The target is a bacterial CsbD-like domain-containing protein.

Target sequence: MNQNIFQGKWMEIKGQMKQFWGKLTDDDLKQIEGNQEEIFGKLRKHYGYTEEQAKKAVQDFQKKIHH

Starting minibinder: SPDRAREAAAAFNRVIKDKEDSDDIAEVKKALLEIVKKFRPPISPSEFQEYMDGYIAIAKLSPEARREALRQLAFILFLEVLANDFNEDEDDDD

A model of the two together, with the target as the first chain:
Amino acid sequence: MNQNIFQGKWMEIKGQMKQFWGKLTDDDLKQIEGNQEEIFGKLRKHYGYTEEQAKKAVQDFQKKIHH
Amino acid sequence: SPDRAREAAAAFNRVIKDKEDSDDIAEVKKALLEIVKKFRPPISPSEFQEYMDGYIAIAKLSPEARREALRQLAFILFLEVLANDFNEDEDDDD
Repeated sequence: MNQNIFQGKWMEIKGQMKQFWGKLTDDDLKQIEGNQEEIFGKLRKHYGYTEEQAKKAVQDFQKKIHH
Repeated sequence: SPDRAREAAAAFNRVIKDKEDSDDIAEVKKALLEIVKKFRPPISPSEFQEYMDGYIAIAKLSPEARREALRQLAFILFLEVLANDFNEDEDDDD
């Protein structure tokens, strides 16, 4: 039963995003899914990040899941 | 770089917009492979096909499931492209 390798990966990513960025709502996550550029804007809005800080936050997240 | 990351995001967003209502799996795969060829995320052809197989299985369930799965697939691949751009090793091995 391998139909859920994709769904398992997605569930892992989504859970890790909510853990890593607890201020993102489910609606924020849906908007990011539909437009990946939104992740930078959402991080800046919710965390008061500069653009460079938002970039670093995404880098840190990617390193966390890159196993 | 932020410019490359935004460029990749735009490419994936275009595929979502153009293909989310398509039931033509080959067109979806072709569009995503063009992005993979351009940005060269660190995934193998077999890993890409595993993601496509998962997408195909979900896409058969309903038009809504297909749209959602495409958005999720695009986001997974987008994160892989970011791995190439954000790898700490490209400038600092020490």

All structures and binding outcomes here are computed rather than measured, reflecting how a prediction model judges each variant's interface.

## Step 1

Do p.Arg6Asn, p.Pro42Glu and p.Ala74Leu together make this a weaker predicted binder?

Result: Yes, it is predicted to be weaker, so the starting design stays. The binder's Arg6 forms a salt bridge with target Glu51, which a neutral asparagine cannot reproduce, while its Pro42 and Ala74 only graze the target. The lost charge is a plausible cause, but the variant has no reliable pose to inspect.

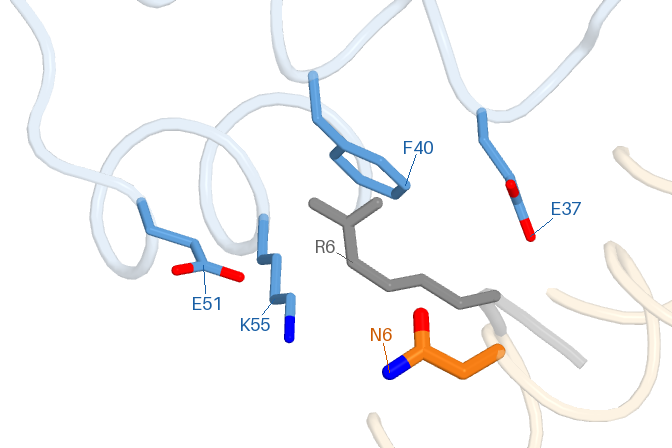
The p.Arg6Asn change, with the old side chain in gray, the new one in orange, and target Glu37, Phe40, Glu51 and Lys55 in blue. Only one of the repeated predictions is pictured each time, with dashes for its possible hydrogen bonds; some don't hold up in repeat predictions, and the text doesn't count them.

## Step 2

Is predicted binding enhanced by p.Ala9Tyr, p.Glu50Asp and p.Phe86Ala?

Result: No, predicted binding is diminished, and the changes are dropped. The binder's Tyr9 keeps alanine's contacts with target Gln36 and Glu37 and adds a hydrogen bond to Asn35. However, binder Arg6 loses its salt bridge and Asn13 its bond to the target backbone, perhaps because the ring crowds their helix. Shortening binder Phe86 also gives up its contact with target Gln59.

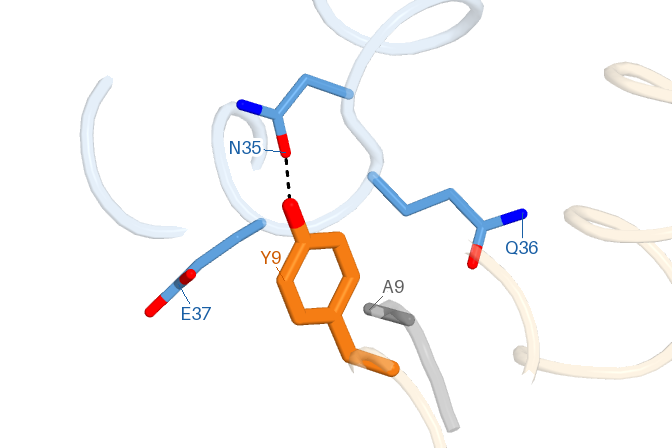
The p.Ala9Tyr change beside target Asn35, Gln36 and Glu37.

## Step 3

Which way does predicted affinity move with p.Ala10Arg, p.Phe75Leu and p.Leu82Val?

Result: Upward in the prediction, and all three are kept. Where alanine hardly reached, the binder's Arg10 forms a salt bridge with target Glu37, and its Arg6 joins in. Binder Val82 settles against target Val58 and Gln59. Binder Leu75 gives up target Ile13 and Met17 but keeps Trp10, Ile32 and Gln36 and adds Glu33. Charge pairing and closer packing may both contribute.

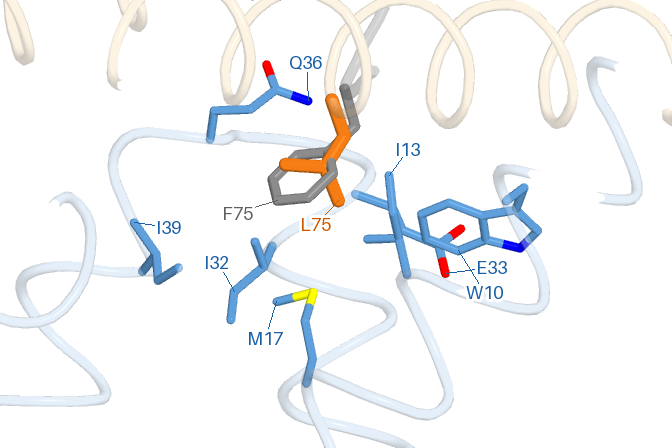
The p.Phe75Leu change among target Trp10, Ile13, Met17, Ile32 and Gln36.

## Step 4

Do p.Glu50Lys, p.Leu75His and p.Glu80Ile make a better predicted binder?

Result: No, a far worse one is predicted, and the step 3 design stays. The binder's His75 hydrogen-bonds to target Gln36 but loses leucine's contacts with Ile32 and Glu33. A polar ring probably suits this largely hydrophobic site poorly. Binder Lys50 gains packing against target Ile5, while position 80 remains at the fringe.

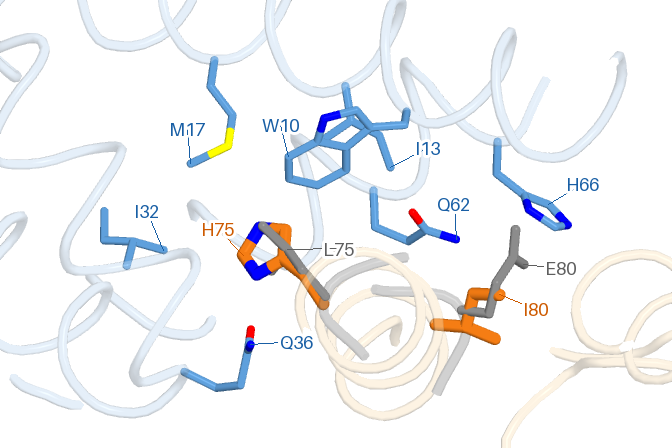
The p.Leu75His and p.Glu80Ile changes with target Trp10, Ile32, Gln36, Gln62 and His66.

## Step 5

Would p.Asn13Ser, p.Ile35Leu and p.Ala83Arg be expected to mature affinity?

Result: No, predicted affinity stays about flat, and nothing is carried forward. The binder's Ser13 reproduces asparagine's hydrogen bonds to target Asn35 and the Gln36 backbone, suggesting that a small polar side chain suffices. Binder Arg83 keeps target Gln62 and also reaches His66. Position 35, on the binder's second helix, has no lasting target contact either way.

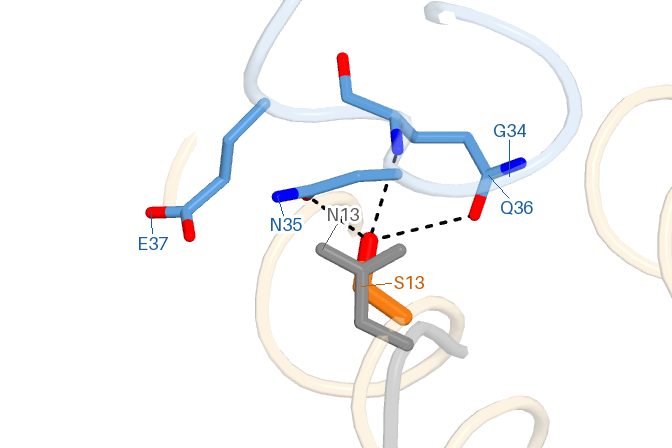
The p.Asn13Ser change beside target Gly34, Asn35, Gln36 and Glu37.

## Step 6

Good or bad for predicted binding: p.Gln72Tyr, p.Leu73Met, p.Leu75Asn and p.Ile76Val?

Result: Very bad in the prediction, so all are discarded. In the best design so far, these fourth-helix residues cover a patch that includes target Phe6, Trp10, Ile13 and Ile32. The variant cannot be placed with confidence. Putting polar asparagine into that greasy patch is a likely problem, though any of the changes could share the blame.

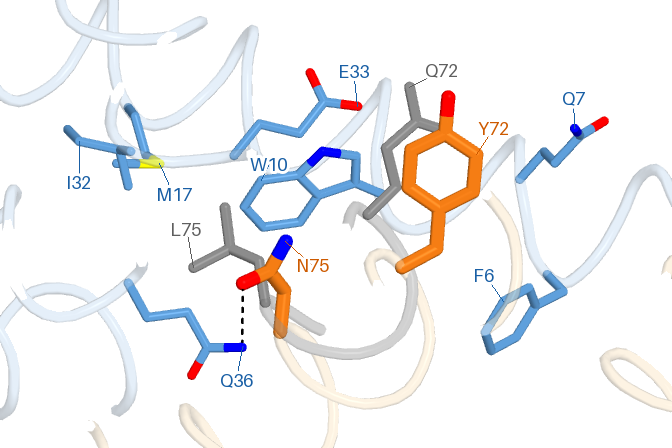
The p.Leu75Asn and p.Gln72Tyr changes near target Phe6, Trp10, Met17 and Ile32.

## Step 7

Might p.Ile16His, p.Glu50Asp and p.Gln72Phe weaken modelled binding?

Result: Yes, modelled binding is weaker, and the changes are left behind. The binder's Phe72 spreads from target Trp10 onto Phe6, Lys9 and Ile13, and binder His16 hydrogen-bonds to the backbone of target Gly34. Yet binder Ala69 loses target Phe6, and binder Arg71 loses target Glu33 and Gly34. The larger ring may win its contacts at its neighbours' expense.

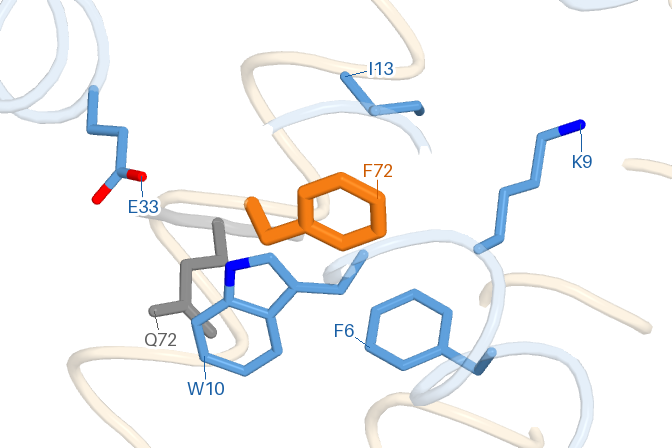
The p.Gln72Phe change with target Phe6, Lys9, Trp10, Ile13 and Glu33.

## Step 8

Is computed binding enhanced by p.Glu50Leu, p.Leu73Phe and p.Ala74Glu?

Result: No, computed binding is greatly diminished, and the step 3 design stands. The binder's Leu73 rests on target Phe6, while its Glu50 and Ala74 only brush target Ile5 and Gln36, respectively. Extra bulk at 73 or a charge at 74 could unseat the fourth helix, but no dependable pose is available to confirm it.

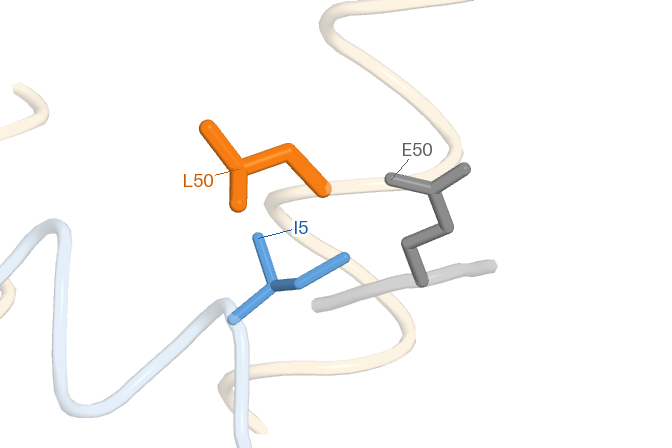
The p.Glu50Leu change near target Ile5, laid onto the earlier design's pose.

## Step 9

In which direction does modelled affinity move with p.Pro2Ser, p.Ala5Ile, p.Asn13Ser and p.Tyr55Phe?

Result: Modelled affinity moves upward, making this the best design so far. The binder's Ile5 lies against target Phe40 and Gln59, apparently filling space that alanine left open. Binder Ser2 trades proline's packing on target Lys55 for a backbone hydrogen bond, and binder Ser13 adds a bond to target Gln36. Binder position 55 stays marginal. Ser13 also appeared in step 5 without a net gain, so the credit belongs to the combination.

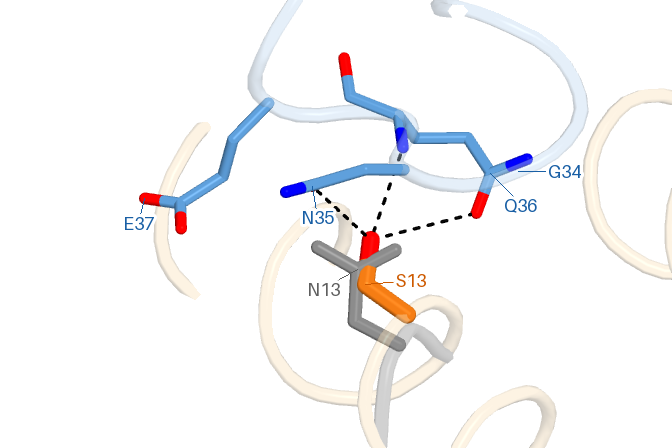
The p.Asn13Ser change with target Gly34, Asn35, Gln36 and Glu37.

## Step 10

Are p.Tyr51Asn, p.Phe78His and p.Glu80Lys expected to make a better binder?

Result: No, a much worse one is expected, and none is kept. The binder's Tyr51 covers target Ile5, Phe6 and Lys9, and its Phe78 meets target Gln36 and Val58. Smaller, more polar replacements probably sacrifice that packing, while binder Lys80 would bring a like charge near target Lys9. The variant's placement is too uncertain to separate these effects.

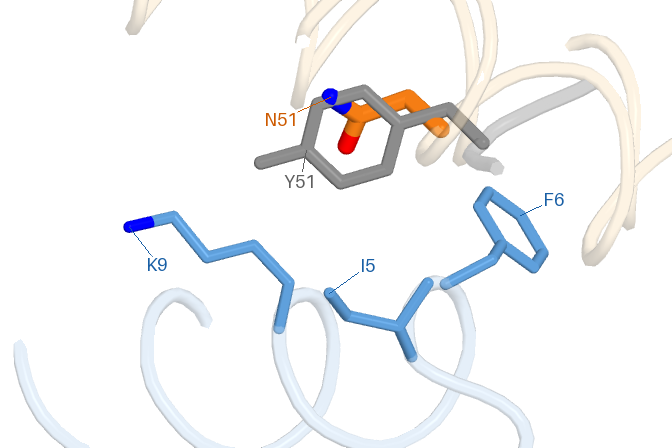
The p.Tyr51Asn change near target Ile5, Phe6 and Lys9, overlaid on the earlier pose.

## Step 11

Would p.Ser1Asn, p.Ile5Leu, p.Leu75Tyr and p.Leu79Asp count as affinity-maturing in the prediction?

Result: No, they sharply erode predicted affinity and are rejected. The binder's Leu79 sits against target Ile13 and Phe61, where aspartate would have to bury a charge among hydrophobic side chains. Tyrosine at binder position 75 may also fit poorly beside target Trp10. Both explanations are inferences, as no convincing complex emerges.

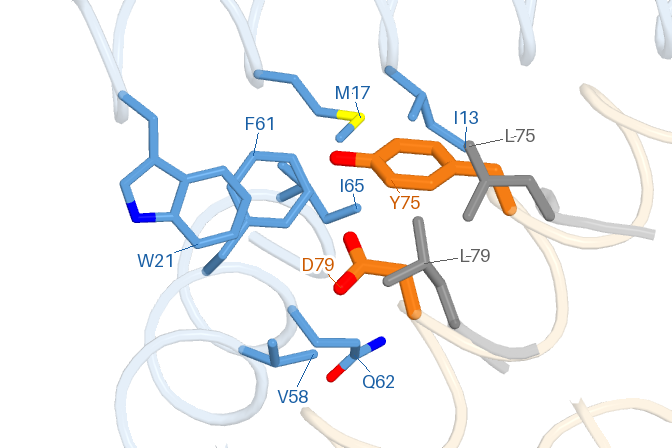
The p.Leu75Tyr and p.Leu79Asp changes near target Ile13, Met17, Trp21 and Phe61, overlaid on the earlier pose.

## Step 12

Good or bad for modelled binding: p.Arg10Lys, p.Phe55Trp and p.Leu79Glu?

Result: Very bad, as modelled, and the step 9 design stays. Lysine preserves the charge that binder Arg10 offers target Glu37, though not its geometry, and tryptophan adds bulk near target Phe6. Glutamate again puts an acid at binder position 79, facing target Ile13 and Phe61. Although the pose is uncertain, that echo of step 11 makes it the leading suspect.

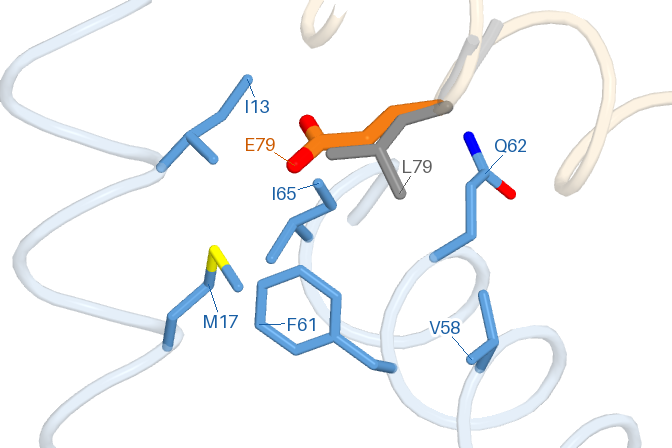
The p.Leu79Glu change near target Ile13, Met17, Val58 and Phe61, overlaid on the earlier pose.

## Step 13

Do p.Ala9Glu, p.Phe55Ile and p.Arg71Tyr give a weaker predicted binder?

Result: Yes, far weaker in the prediction, so they are set aside. The binder's Ala9 lies close against target Gln36 and Glu37, and its Arg71 against target Glu33 and Gly34. The variant, which finds no trustworthy pose, adds a negative charge beside one target glutamate and removes a positive charge beside another. Both are plausibly unfavorable.

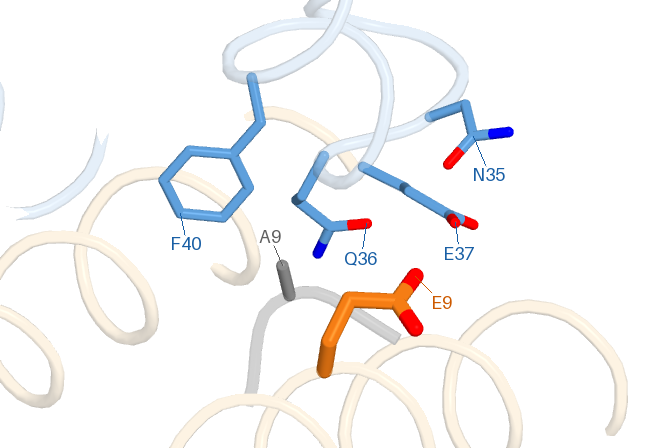
The p.Ala9Glu change beside target Asn35, Gln36, Glu37 and Phe40.

## Step 14

Is expected binding enhanced by p.Glu50Leu, p.Arg71Asn and p.Gln72Phe?

Result: No, expected binding is severely diminished, and the best design so far is unchanged. Asparagine is probably too short to replace binder Arg71 against target Glu33 and Gly34. Phenylalanine replaces binder Gln72 beside target Phe6 and Trp10, a change that accompanied lost neighbouring contacts in step 7. Without a reliable pose, a role for the peripheral change at binder position 50 cannot be excluded.

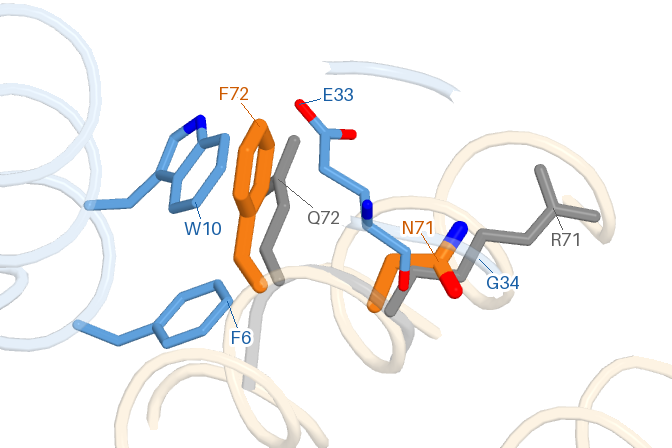
The p.Gln72Phe and p.Arg71Asn changes near target Phe6, Trp10, Glu33 and Gly34, overlaid on the earlier pose.

## Step 15

Where does computed affinity go with p.Ile5Pro, p.Phe55Leu and p.Phe86Ile?

Result: Computed affinity goes up, and all three are carried forward. The binder's Pro5 keeps target Phe40 and Gln59 and adds Lys55. It lies in the first turn of a helix, where proline is often tolerated. Binder Leu75 picks up target Met17 and Glu33, but the binder's Leu55 and Ile86 make little or no contact, and its Ile76 and Leu79 leave target Ile13. These mixed shifts only partly explain the gain.

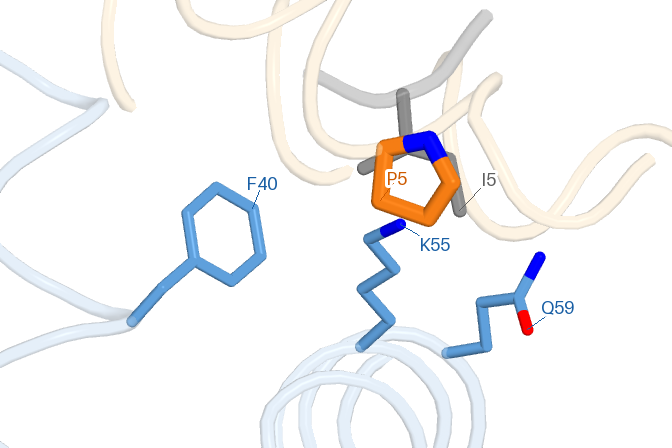
The p.Ile5Pro change with target Phe40, Lys55 and Gln59.

## Step 16

Do p.Ile25Pro, p.Ala57Arg and p.Ala83Arg make a better binder in the model?

Result: No, the modelled binder is far worse, and the step 15 design stays. Arginine at binder position 83, beside target Gln62, was tolerated in step 5, so suspicion falls on its companions. Proline could disturb the binder's second helix, away from the interface, and Arg57 could crowd target Asn2. The variant has no clear pose, so contacts cannot settle the matter.

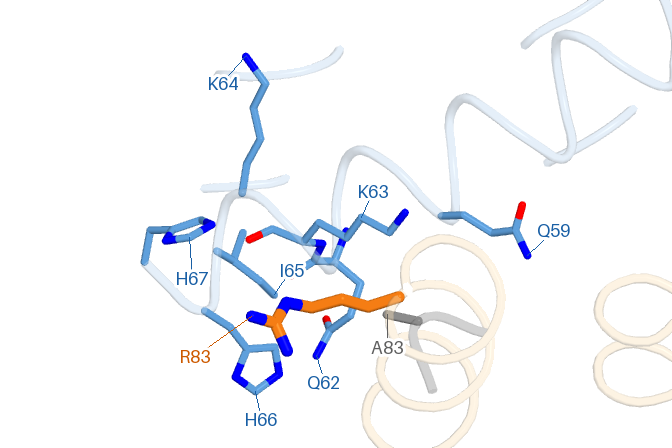
The p.Ala83Arg change near target Gln59, Gln62, Lys63 and His66, overlaid on the earlier pose.

## Step 17

Would p.Ala9Ser, p.Ala74Asp and p.Ile86Lys be predicted to mature affinity?

Result: No, they badly erode predicted affinity and are dropped. The binder's Ala9 nestles among target Gln36, Glu37 and Phe40, where even a hydroxyl may be unwelcome. The other changes place an acid near target Gln36 and a like charge near target Lys63. No credible pose shows which matters most.

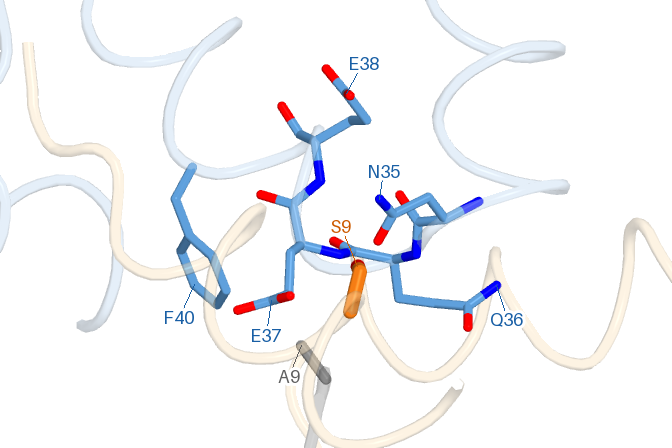
The p.Ala9Ser change near target Gln36, Glu37 and Phe40, overlaid on the earlier pose.

## What this target wants

The overall best design combines the changes of steps 3, 9 and 15. It has a confidently modelled interface and is predicted to bind far better than the start.

Final sequence: SSDRPREAARAFSRVIKDKEDSDDIAEVKKALLEIVKKFRPPISPSEFQEYMDGLIAIAKLSPEARREALRQLALILFLEVVANDINEDEDDDD

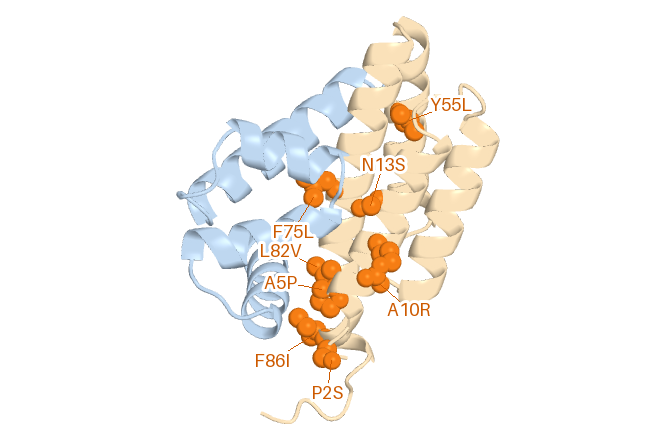
The whole final complex, with the target pale blue, the binder pale orange, and side chains that differ from the start as orange spheres.

The predictions favor an interface carried by the binder's first and fourth helices. On the first, they favor arginines at 6 and 10 to pair with target Glu37, with Arg6 also reaching target Glu51. They also favor compact proline and alanine at 5 and 9 against target Phe40, and a small hydrogen-bonding residue at 13 for target Asn35 and Gln36.

On the fourth helix, they favor hydrophobic side chains. Binder Leu73, Leu75 and Ile76 cover the patch around target Phe6 and Trp10, while binder Phe78, Leu79 and Val82 cover target Phe40, Val58 and Phe61. Alongside them, binder Arg71 meets target Glu33 and Gly34, and binder Gln72 lies against the target's aromatic patch. From the third helix, binder Tyr51 and Ile58 add support at target Lys9 and Phe6.

The predictions disfavor variants with acids at binder position 79, histidine, asparagine or tyrosine at 75, aromatic rings at 72, or replacements for Ala9, Arg71 or Ala74. Because every change came with others, these are patterns across combinations rather than isolated effects.